Student: The target is a bacterial regulatory protein, with this sequence: MKKWSVDEGNCSISYTLSVAGGRWKWLILYKLFKNKVMRYGELKRNLPSITHKMLSQVLSELRNDELIERIDYAQVPPKVEYRLNERGNSLIPILELMAQWGRENRLSEILENGSNDNLV

The starting binder is this nanobody, numbered sequentially along its chain: QVQLQESGGGLVQAGGSLRLSCAASGRIFSSAILGWYRQAPGKERELVATIYNNGITVYADSVRGRFTIARDNAKNTVYLQMNSLNPEDTAVYYCNAGVFPRGGGYSPDYWGQGTQVTVSS

Predicted starting complex, target first:
């Protein structure tokens, strides 16, 4: 069953949230954008609070929604990489606007250099 | 296929400016997502700036407001104007092009050879 099997009014924003919304999807998309290509272990290391089960599930969902590619090199030791496809890359300008809003609004709450290192 | 060649690197004093250029050979430049990455000694390669074919740009936080990416599709060239340089900007800078074939399928990104930028204090 799709994550959003209930249509709350045919809103285009609702569709976008169904493919990229939630705690982890947009973070993973942005990490893949910045790093071009990442292995599973690199993604886990860059998102230390995500569980392995959740990371695997989110990667599968992003693949099923045709936002990322999984490249299996079929070698020993195993090498599998993930990257954005064209459709996934088209979301990045939207995510950058979200990040800009976050930077501007979180900064007013912090007003000190101690949190600037956490802004992306 | 696309071949990328960077130029414009060099030594500059802190506070100074440099302009990097990346000339592309090949025919898919206008549809490409173009970017600059950098790698400092002992660090992982990191995004500096990206420019989409529709002109939308994305910058790393560390360079936002100081660096400007631009593309000239007629000349198959992407530029990085770097102002207010500081020693932490010292790195090898790489040009990158991401292309997406019309028929789908996997196509690896294209990378240039890199150009050294050194900012002295």

Tutor: All structures and outcomes here come from computational predictions rather than measurements.

Student: The binder's Y52, in CDR2, hydrogen-bonds to the target's N89 backbone and rests against I92 and P93. What does Y52F do?

Tutor: It is predicted to improve binding and becomes the parent, the design that substitutions build on. F52 loses the hydrogen bond, keeps target I92 and P93, and adds F33. This nonpolar patch on the target's helices probably suits a ring without a hydroxyl.

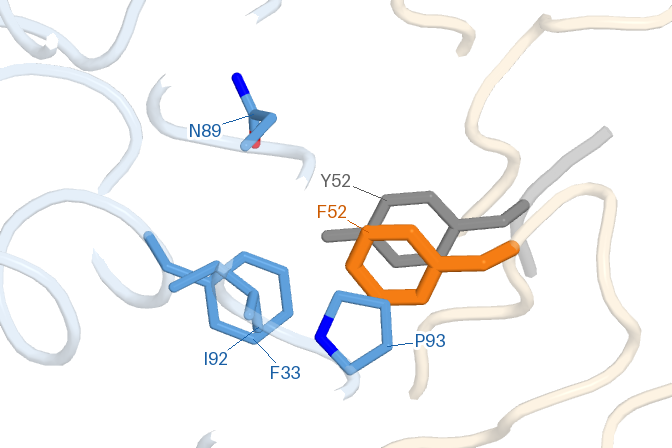
Y52F with target F33, N89, I92 and P93, showing the old side chain in gray, the new in orange and target residues in blue. Here and below, any dashes link polar atoms that lie close in one sampled model; the text follows the consensus of the predictions, so the two can differ.

Student: What if F52N replaces that ring with a small amide?

Tutor: The design scores far below the parent and cannot be placed reliably on the target. Asparagine is probably too short and polar for the patch.

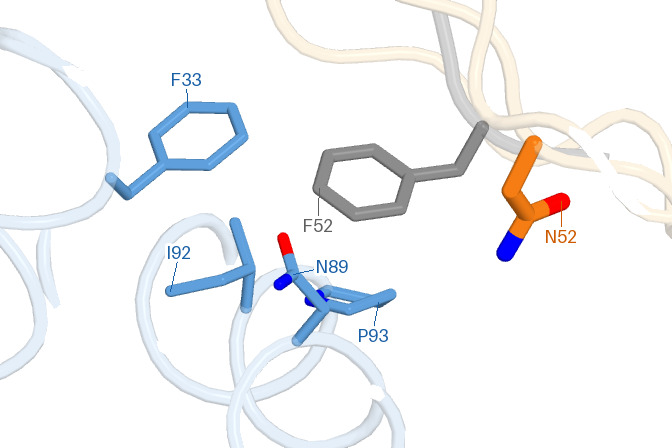
F52N with target F33, N89, I92 and P93.

Student: V58 in CDR2 touches target F33 and E96. How does V58I fare?

Tutor: It scores about level with the parent, so valine stays. Isoleucine meets the same residues, and its extra carbon seems to add little.

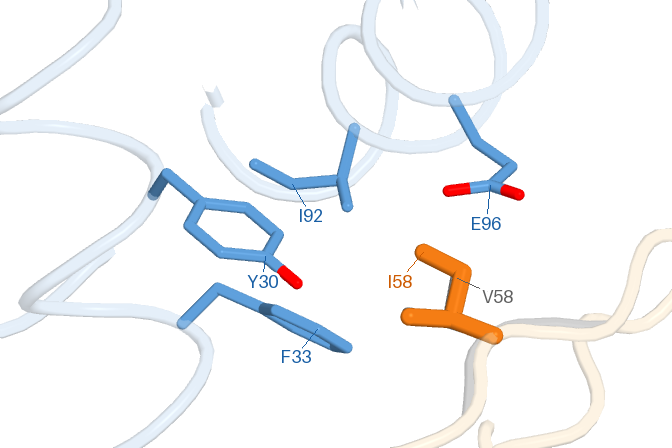
V58I with target Y30, F33, I92 and E96.

Student: And F52W, enlarging the ring against target F33, I92 and P93?

Tutor: That is predicted to impair binding. Tryptophan reaches the same partners, but its bulk may fit them less comfortably.

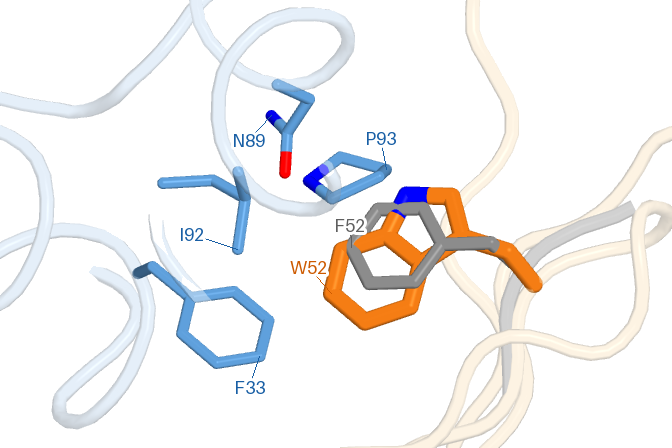
F52W with target F33, N89, I92 and P93.

Student: In the parent, CDR2's I56 lies against target P93 and L97. What about I56V?

Tutor: Predicted binding hardly changes, and isoleucine stays. Valine keeps target P93 but loses L97, suggesting that this contact contributes little.

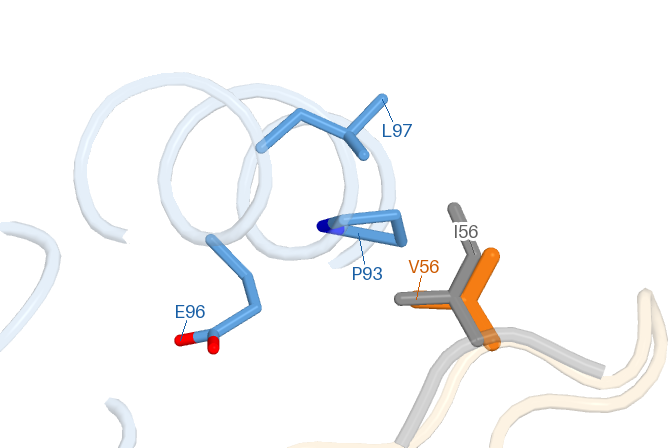
I56V with target P93, E96 and L97.

Student: N96 in CDR3 hydrogen-bonds to K36, in a target loop. What happens with N96G?

Tutor: It scores far below the parent, leaving no trustworthy model of the complex. Glycine removes the amide that holds the lysine and may also loosen the base of CDR3.

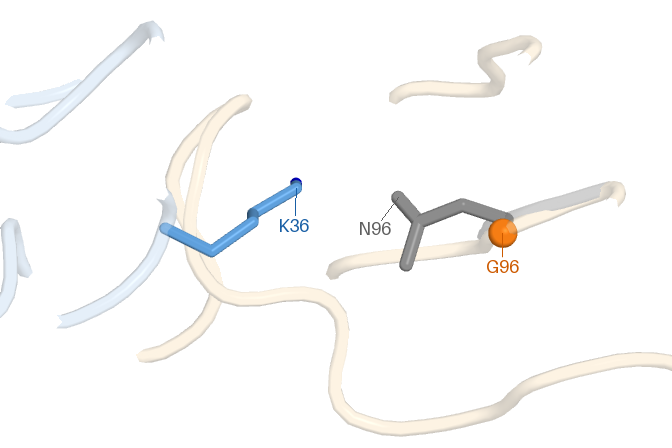
N96G laid onto the parent's pose, with target K36.

Student: CDR3's Y106 sits against I71 and R83 on the target's strands. Does Y106I matter?

Tutor: It scores much like the parent and is not kept. Isoleucine retains only target I71, so the ring's contact with R83 looks dispensable.

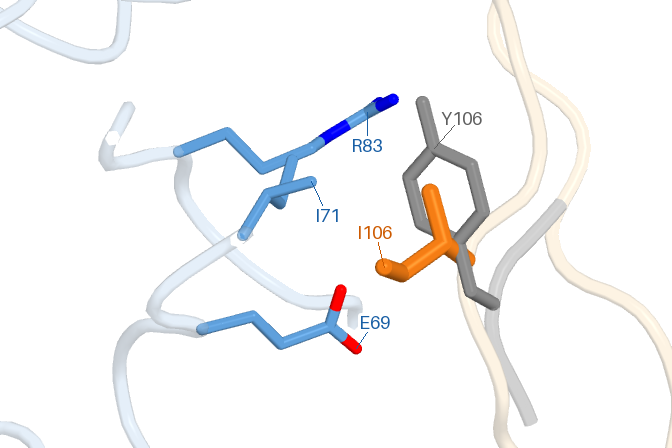
Y106I with target E69, I71 and R83.

Student: F100, also in CDR3, contacts target N85, E86 and N89. What does F100N give?

Tutor: Little change in predicted binding, so phenylalanine remains. Asparagine loses target N85, still touches E86 and N89, and hydrogen-bonds to N89. On this polar surface, the bond may offset the lost packing.

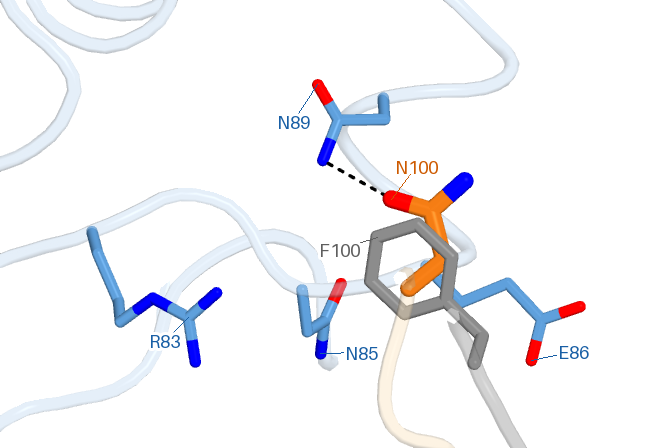
F100N with target R83, N85, E86 and N89.

Student: How about F52V, putting a smaller nonpolar group where the ring meets target F33, I92 and P93?

Tutor: That design scores below the parent. Valine keeps target F33 and P93 but misses I92, and the binder's L47 loses its contact with F33. Nonpolar character apparently needs enough reach to go with it.

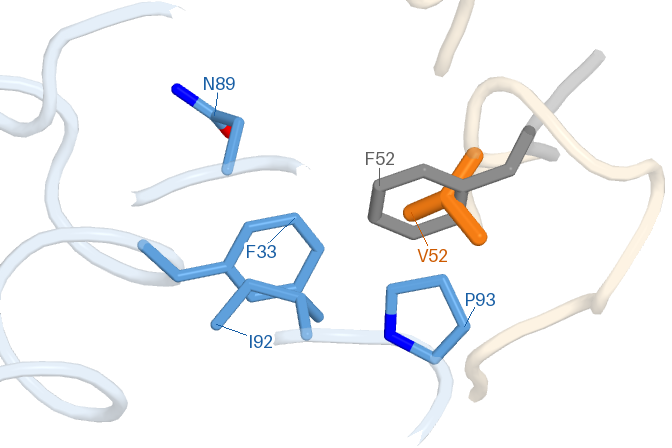
F52V with target F33, N89, I92 and P93.

Student: What if Y106Q replaces the ring on target I71 and R83 with an amide?

Tutor: It roughly ties with the parent, which stays. Glutamine only grazes target E69, Y73 and R83, again suggesting that little depends on this side chain.

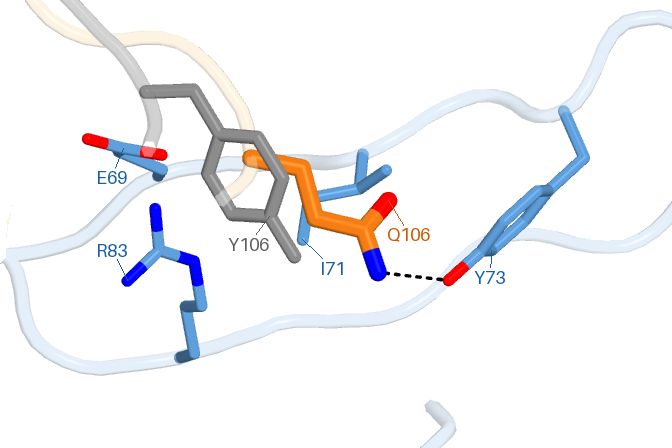
Y106Q with target E69, I71, Y73 and R83.

Student: F52H offers a different ring to target F33, I92 and P93. How does it score?

Tutor: Far below the parent, with no dependable placement on the target. Histidine is smaller and more polar than phenylalanine, which probably makes it a poor match despite its ring.

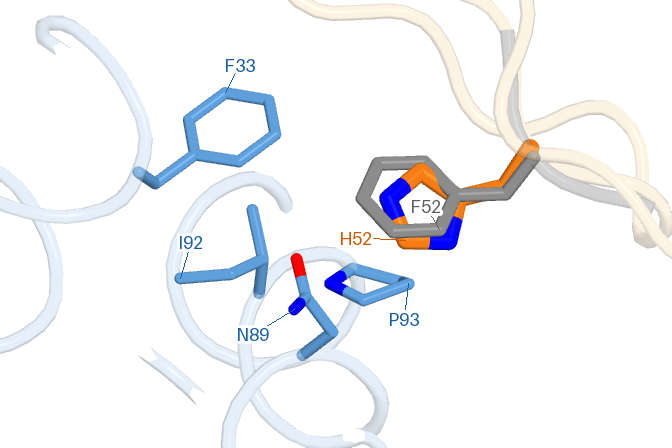
F52H with target F33, N89, I92 and P93.

Student: A32 in CDR1 has no consistent contact with the target. What does A32P do?

Tutor: It scores above the parent and is carried forward. Proline only brushes target E86, but the backbone of G105 in CDR3 gains hydrogen bonds to target E69 and R83. Proline restricts the backbone, so it may act indirectly by shaping CDR1 and the neighboring loop.

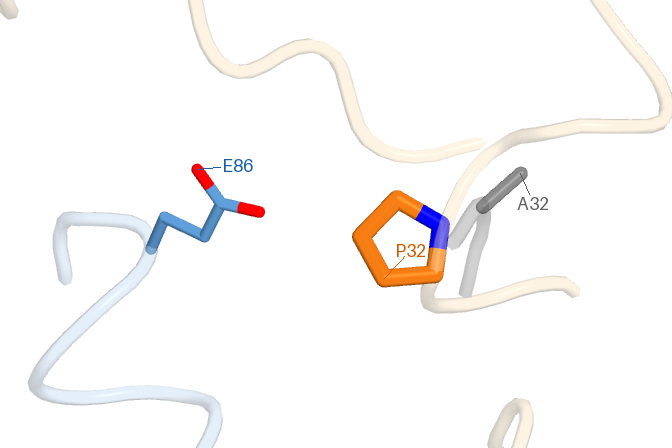
A32P with target E86.

Student: In this parent, F52 still touches target F33, I92 and P93. What about F52Y?

Tutor: It is predicted to impair binding greatly. Tyrosine regains the hydrogen bond to the target's N89 backbone but keeps only P93 of the patch. Binder Y37 loses its bond to the target's K34 backbone, while binder D61 gains a salt bridge to target R103. The new polar contacts apparently cannot repay those losses.

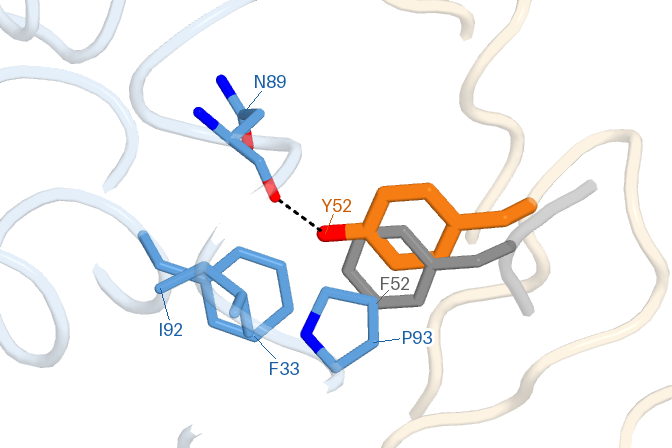
F52Y with target F33, N89, I92 and P93.

Student: P108 in CDR3 makes no lasting target contact. How does P108Y turn out?

Tutor: It is predicted to improve binding, giving a new parent. Tyrosine merely skims target R83, but nearby contacts shift. Binder S107 hydrogen-bonds to target E69 through both backbone and side chain, binder Y106 trades target R83 for E69, and binder G105 loses its bonds to both. Removing proline may let CDR3 settle better against the target's strands.

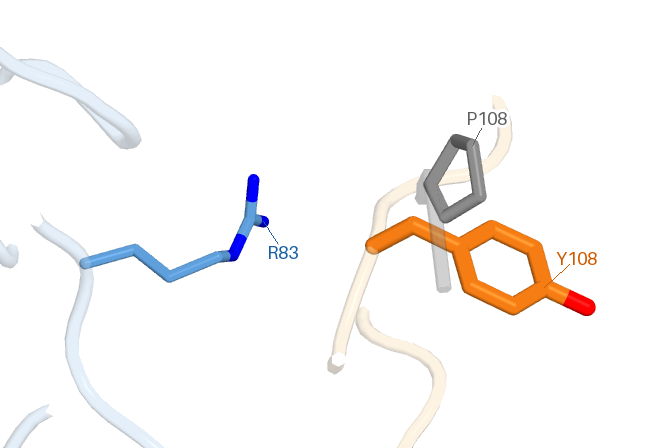
P108Y with target R83.

Student: And Y108F, removing the hydroxyl from that ring near target R83?

Tutor: The two designs score about alike, so tyrosine stays. Phenylalanine touches target R83 just as lightly, and the hydroxyl seems unimportant.

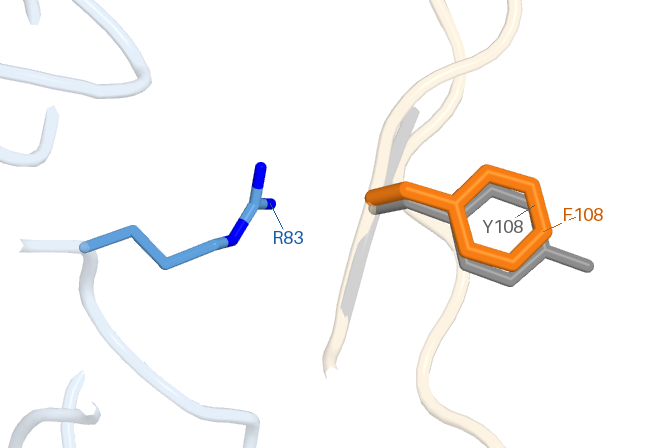
Y108F with target R83.

Student: With P32 and Y108 both in the binder, what does F52Y do at target F33, I92 and P93?

Tutor: It scores below the parent. Tyrosine again bonds to the target's N89 backbone and gives up F33 and I92. Target E96 gains a salt bridge with binder R64 but loses contact with binder I56. Satisfying the hydroxyl may draw the ring away from the nonpolar patch.

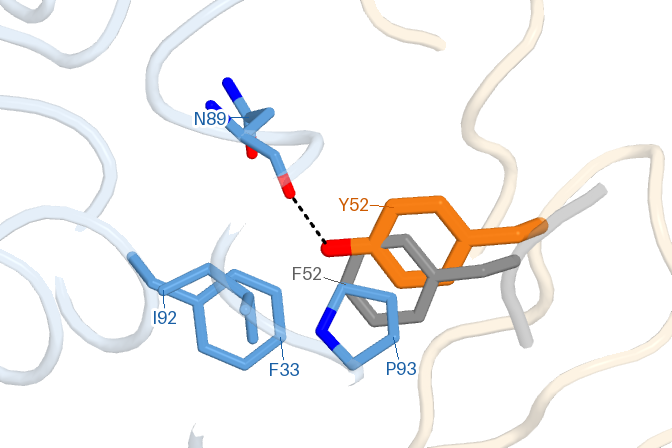
F52Y with target F33, N89, I92 and P93.

Student: T57 in CDR2 lightly touches target E96 and Q100. What about T57A?

Tutor: Predicted binding is essentially unchanged, and threonine stays. Alanine keeps only a faint contact with target E96, which suggests a peripheral position.

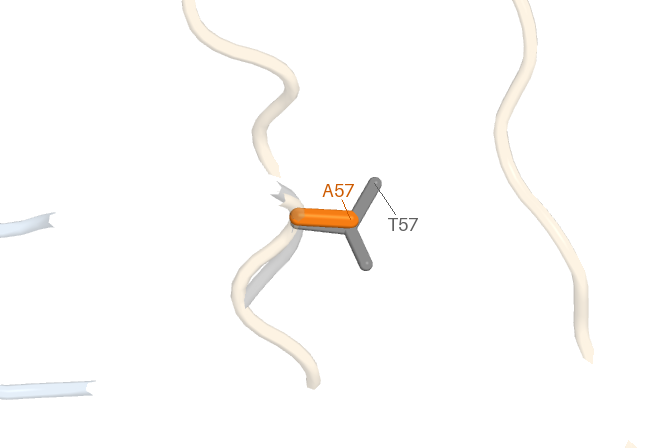
T57A, with no target residue close enough to be drawn.

Student: Which design is best overall?

Tutor: Y52F+A32P+P108Y scores far above the starting nanobody, though its predicted interface is only moderately confident.

Its sequence is: QVQLQESGGGLVQAGGSLRLSCAASGRIFSSPILGWYRQAPGKERELVATIFNNGITVYADSVRGRFTIARDNAKNTVYLQMNSLNPEDTAVYYCNAGVFPRGGGYSYDYWGQGTQVTVSS

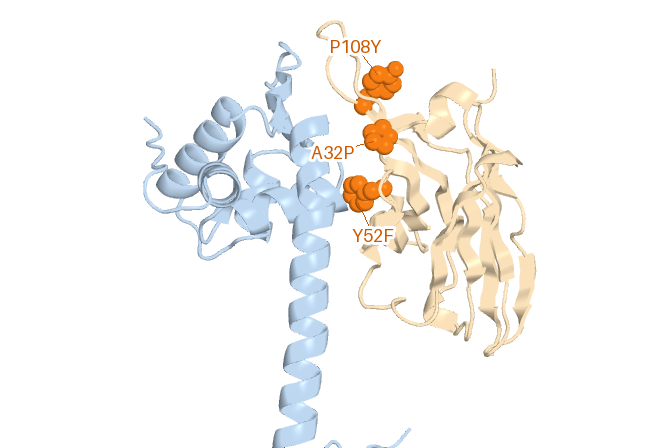
The whole final complex, with the target pale blue, the binder pale orange and side chains that differ from the start as orange spheres.

Student: What does this target want from a binder?

Tutor: The predictions favor phenylalanine at binder position 52, covering target F33, I92 and P93. Binder L47, T50 and V58 also surround that F33. They favor keeping binder N96 as a hydrogen-bond partner for target K36, which also meets binder Y37 and W111 and forms a salt bridge with D109, though no substitution tests those neighbors.

In the binder's loops, they favor proline at 32 and tyrosine or phenylalanine at 108, probably because these help CDR3 hydrogen-bond to target E69 and R83. Binder positions 56, 57, 58, 100 and 106 tolerate the substitutions tried, without clear gain.

The predictions argue against glycine at binder position 96, and against smaller, bulkier or more polar side chains at 52, even one that adds a hydrogen bond.